Nanobody substitutions against a Blumeria BRCT domain-containing protein

Target sequence: MSVYIDNDETDKLQADGWRLLMIGVKQEGDIEQNTAKAKKFVEQAGGRVARDVSAIKGFYALFPPNKPDADHVSLFCESAGDVLEFAEEDSVVHTQQ

Starting nanobody sequence: QVQLVESGGGLVQAGGSLRLSCTASGRTSSLNTVAWFRQAPGKERDRVSAIFLSRGATWYHDSVKGRFTISRDNAKNTVYLQMNSLKPEDTAVYYCAASVLLFAFGESGFDYWGQGTQVTVSS

Residues are numbered sequentially along each chain, not by an antibody scheme. The site spans a helical face of the target (V73, S74, C77, E78, G81, D82) and a strand running from E85 to E89. Binder CDR3 pairs with that strand through backbone hydrogen bonds, CDR2 lies against the helix, and framework R47 forms a salt bridge with target E85.

All structures and outcomes here are computed predictions, and none has been checked by experiment. Each design is built on, and compared with, the best one so far, called the working design.

Design 1. With F103L in CDR3, predicted binding gets worse. The phenylalanine packs against target V73, C77 and A87. Leucine keeps C77 and A87, including the backbone hydrogen bond to A87, but no longer reaches V73, which probably leaves that hydrophobic patch less well covered. Binder R47 also loses its packing against target K26. F103 stays.

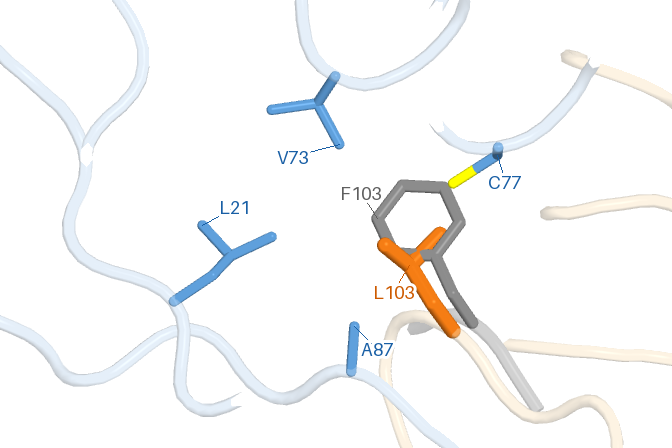
F103L near target V73, C77 and A87, with the old side chain gray, the new one orange and target residues blue. The close-ups each come from a single predicted structure, whose polar contacts are dashed; the description keeps to bonds found in a majority of the models.

Design 2. Variant R55Q in CDR2 increases predicted affinity. Arginine's salt bridge with target D71 gives way to a hydrogen bond from glutamine to target R19, while binder A57 loses contact with target E78. A neutral amide may suit a spot with both charges nearby better than a cation does. R55Q joins the working design.

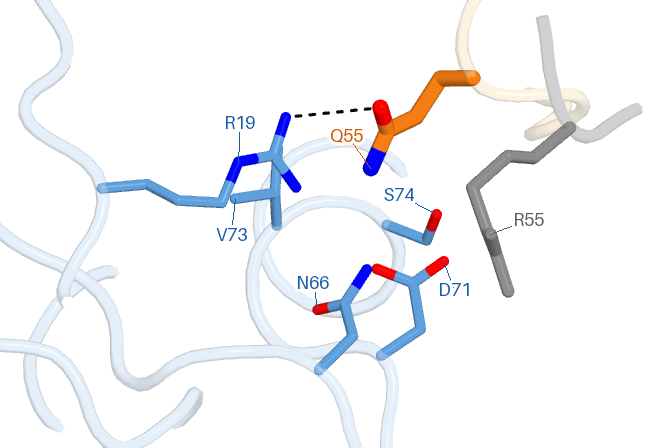
R55Q near target R19, D71, V73 and S74.

Design 3. When T58G + F105H is modeled, the complex is strongly destabilized, and no reliable binding pose emerges. Binder T58 only grazes target E78, whereas F105 lies across target C77, G81, L84, E85 and F86. A more polar histidine could fit that surface poorly, and glycine could loosen CDR2, but the effects cannot be separated. Neither is kept.

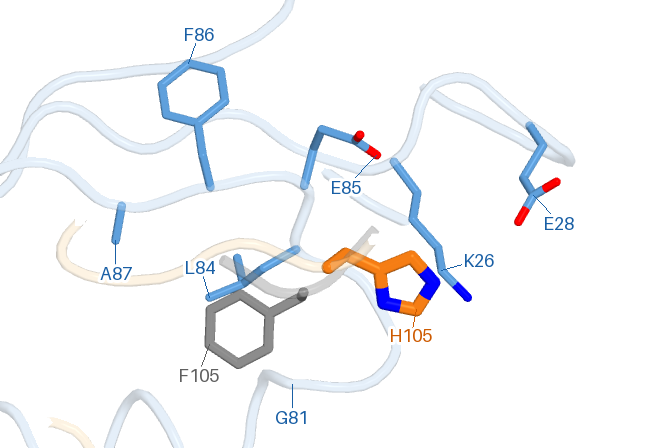
F105H near target G81, L84, E85 and F86.

Design 4. When it comes to F103D, predicted binding gets much worse, and the nanobody cannot be placed with confidence. Aspartate brings a short, charged side chain to where the ring covers target V73, C77 and A87. Stripping water from a carboxylate against such nonpolar residues is likely to be costly. F103 is retained.

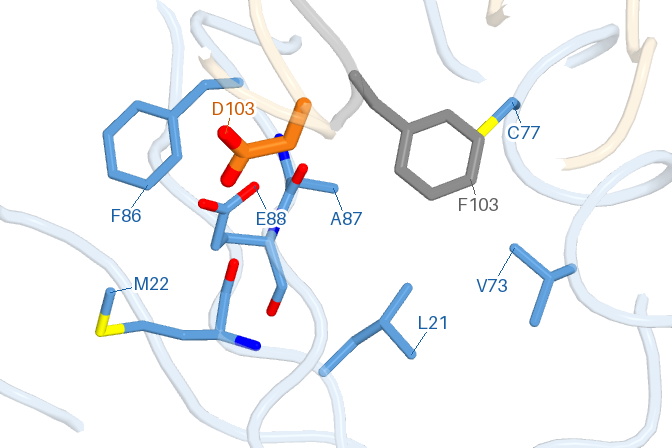
F103D laid onto the earlier design's pose, near target V73, C77 and A87.

Design 5. Variant F103Y roughly matches the working design in predicted affinity. Tyrosine preserves the packing on target V73, C77 and A87 and the backbone bond to A87. The ring appears to do the same job, with the hydroxyl adding no new contact. The working design is unchanged.

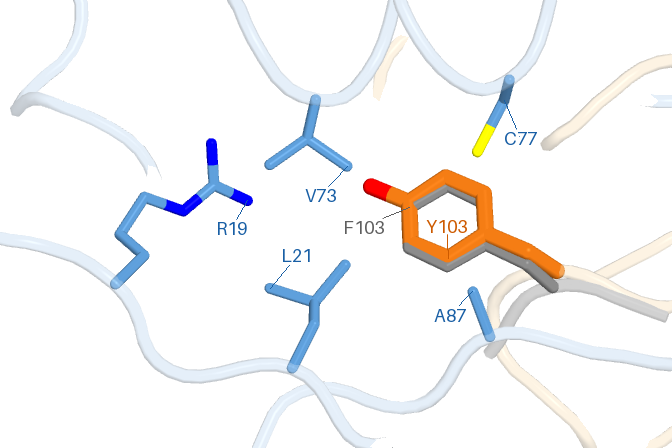
F103Y near target R19, V73, C77 and A87.

Design 6. When F103L is modeled with Q55 in place, the complex is stabilized. Leucine again gives up target V73, but now binder Q55 packs against that residue and gains hydrogen bonds to target D71 and S74. Binder F105 loses contact with target F86. The smaller leucine plausibly makes room for glutamine to settle in, which would explain why the same substitution fares differently beside R55. F103L is carried forward.

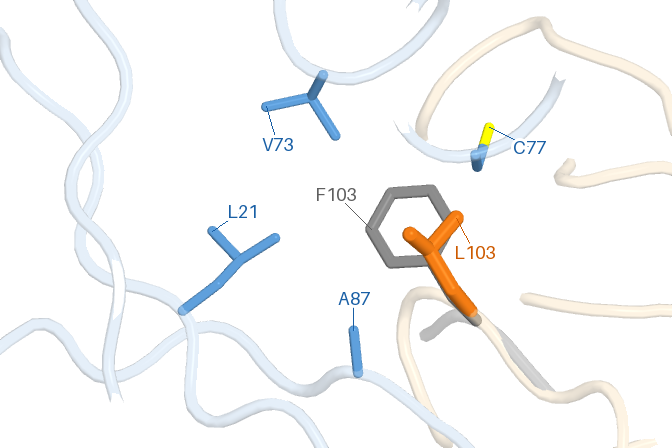
F103L near target L21, V73, C77 and A87.

Design 7. With F105R, predicted binding gets far worse, and no dependable pose is found. The phenylalanine packs on target C77, G81, L84 and E85 while its backbone pairs with E85. Despite that nearby acid, a flexible, charged arginine seems a poor replacement for a ring on this largely nonpolar surface. F105 stays.

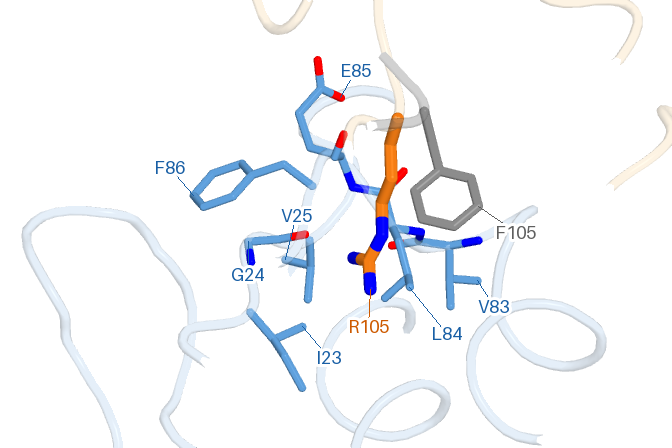
F105R laid onto the earlier design's pose, near target L84, E85 and F86.

Design 8. Variant F52L + L101I sharply decreases predicted affinity. In CDR2, leucine still packs on target C77 as F52 does. In CDR3, isoleucine loses L101's packing on target F86 and only brushes A87 and E88. Binder R47 loses its salt bridge to target E85, and Q55 lets go of target R19 and V73. New contacts from binder A57 and W59 to the helix apparently do not compensate. Neither substitution can be blamed alone, and both are dropped.

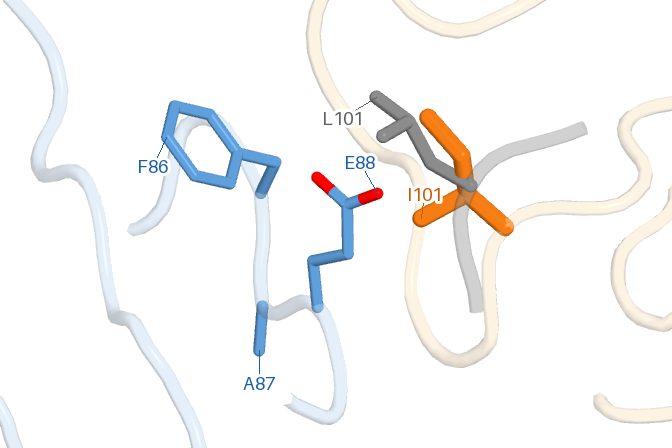
L101I near target F86, A87 and E88.

Design 9. When F105V is modeled, the complex is destabilized. Valine keeps the backbone bond to target E85 and still packs on G81 and L84, but loses the packing on C77 and E85. Hydrophobicity alone seems insufficient here, since the side chain must also span from helix to strand. F105 is retained.

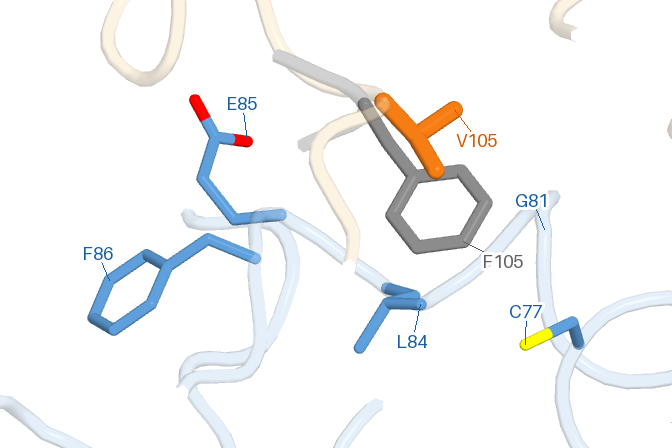
F105V near target C77, G81, L84 and E85.

Design 10. As for G106H, predicted binding gets much worse, leaving no trustworthy pose. Binder G106 forms a backbone hydrogen bond with target E85. Glycine allows a close approach and unusual backbone angles, and a histidine could interfere with either. G106 stays.

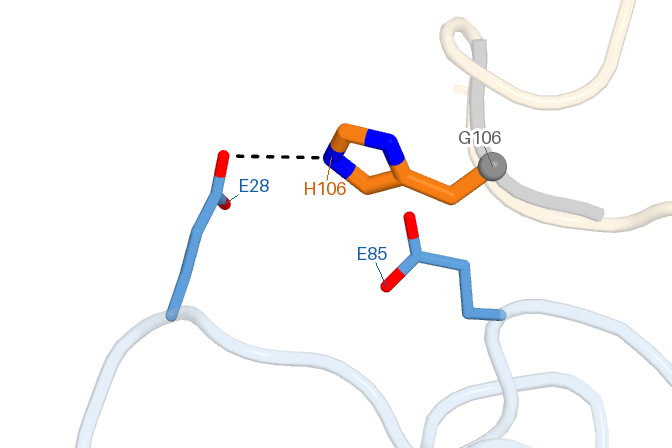
G106H near target E28 and E85.

Design 11. Variant L101R leaves predicted affinity about level. Arginine keeps leucine's packing on target F86 and adds packing and a salt bridge with E88, while binder S108 gains a backbone hydrogen bond to target E85. The extra contacts bring no clear benefit, perhaps because ordering and desolvating arginine offsets them. The working design keeps L101.

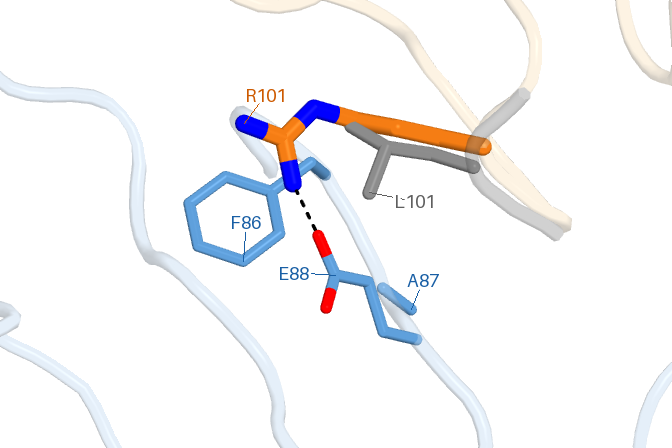
L101R near target F86, A87 and E88.

Design 12. When F52Y is modeled, the complex is strongly destabilized. Either ring packs on target C77, so the local contact does not explain the result. Elsewhere, binder R47 loses its salt bridge to target E85 and Q55 its hydrogen bond to target S74, although binder F105 regains target F86. The hydroxyl may nudge the surrounding interface out of position. F52 stays.

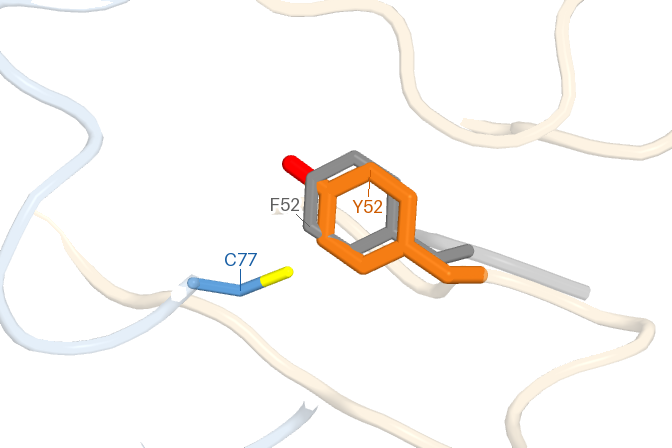
F52Y near target C77.

Design 13. With W59G in CDR2, predicted binding gets far worse. Tryptophan lies against target G81 and D82, whereas glycine makes no lasting contact. Binder R47 also loses its salt bridge to target E85 and its hydrogen bond to the L84 backbone, suggesting that the ring helps seat its neighbors. Binder L102 and F105 pick up target E89 and F86, respectively, but W59G is discarded.

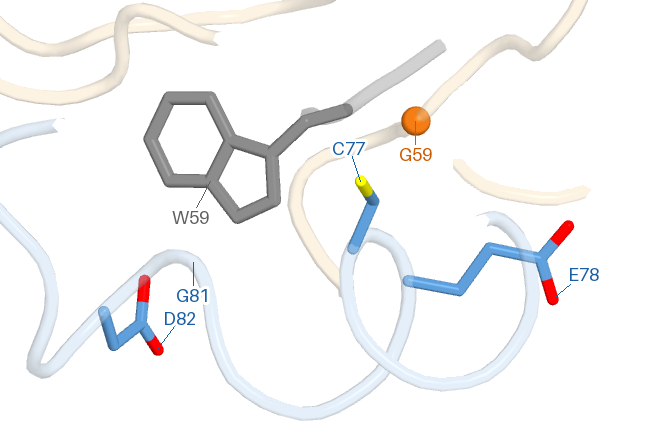
W59G near target E78, G81 and D82.

Design 14. Variant W59Q decreases predicted affinity, though less severely than glycine does. Glutamine gives up target G81 and D82 and only skims C77 and E78. The changes at binder R47, L102 and F105 repeat those seen with glycine. A broad ring probably covers the helix at G81, which has no side chain, in a way a slender amide cannot. W59 stays.

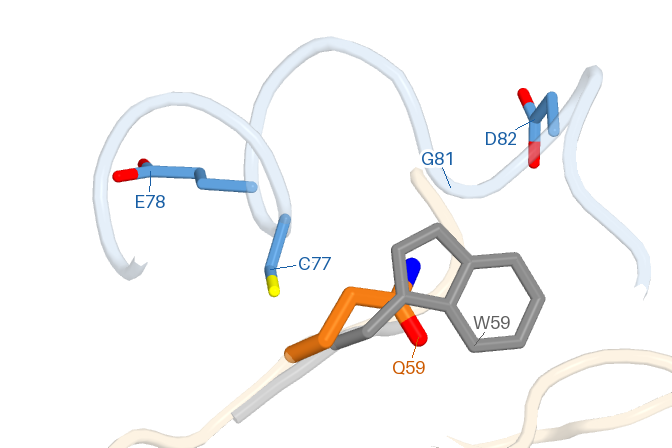
W59Q near target C77, E78, G81 and D82.

Design 15. When A57G + G109A is modeled, the complex is stabilized. In CDR2, binder position 57 loses its packing on target S74. In CDR3, position 109 goes from no steady contact to a light touch on target E85 and F86. These small changes do not explain the gain. Altered loop flexibility might, but neither substitution is tested alone. Both are carried forward.

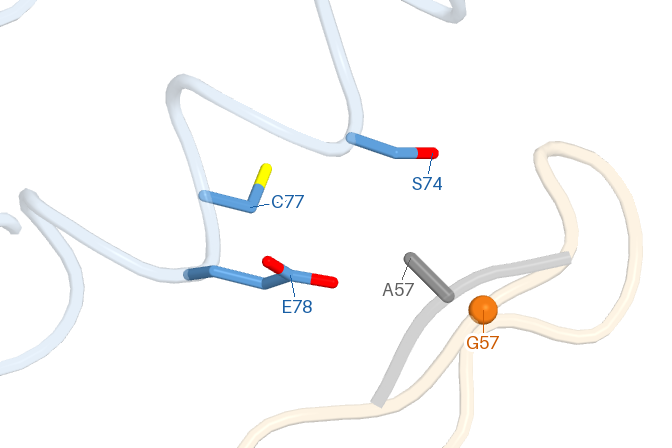
A57G near target S74, C77 and E78.

Design 16. When it comes to G106K, predicted binding gets much worse, and the pose becomes unreliable. Lysine might seem a natural partner for target E85, but the glycine it replaces binds that residue through the backbone. Since histidine fares similarly, crowding or backbone strain is a likelier cause than charge. G106 is retained.

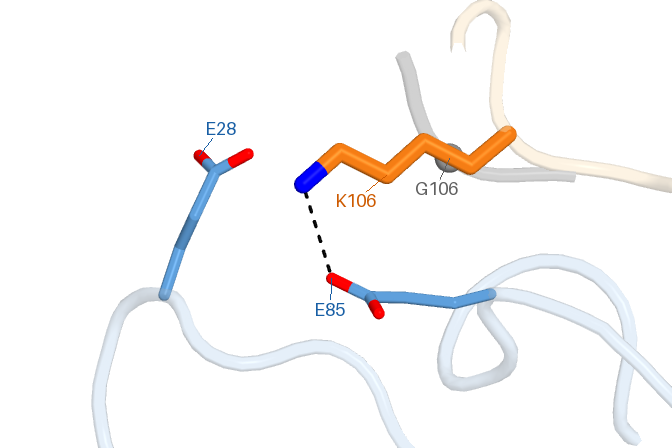
G106K near target E28 and E85.

The best design overall is design 15, carrying R55Q + A57G + F103L + G109A. It is predicted to bind far better than the starting nanobody, and its interface is modeled with confidence.

Final nanobody sequence: QVQLVESGGGLVQAGGSLRLSCTASGRTSSLNTVAWFRQAPGKERDRVSAIFLSQGGTWYHDSVKGRFTISRDNAKNTVYLQMNSLKPEDTAVYYCAASVLLLAFGESAFDYWGQGTQVTVSS

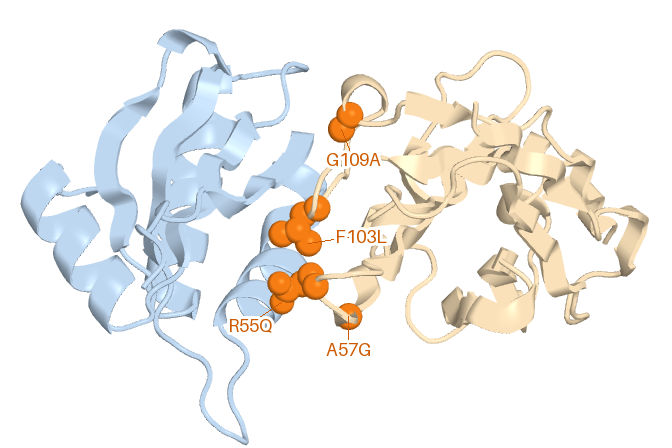
The whole final complex, with the target pale blue, the binder pale orange and side chains that differ from the start as orange spheres.

Against this target, the predictions favor a CDR3 that pairs with the strand backbone at E85 and A87 while laying hydrophobic side chains against the neighboring helix. Binder position 105 does best with a large nonpolar ring, and 106 with glycine. Position 103 needs a hydrophobic side chain, with leucine preferred when glutamine at 55 can cover target V73 and hydrogen bond to R19, D71 and S74. On the helix, the models favor tryptophan at binder 59 and phenylalanine at 52, alongside a framework R47 that keeps its salt bridge to target E85. Binder 101 accepts leucine or arginine against target F86, and G57 and A109 are supported only as a pair.

The predictions argue against charged residues at binder 103 or 105, smaller side chains at 59 or 105, bulk at 106 and a hydroxyl at 52. Although the site is acidic, none of the added positive charges improves predicted binding, so close fit and intact backbone pairing appear to matter more than extra salt bridges.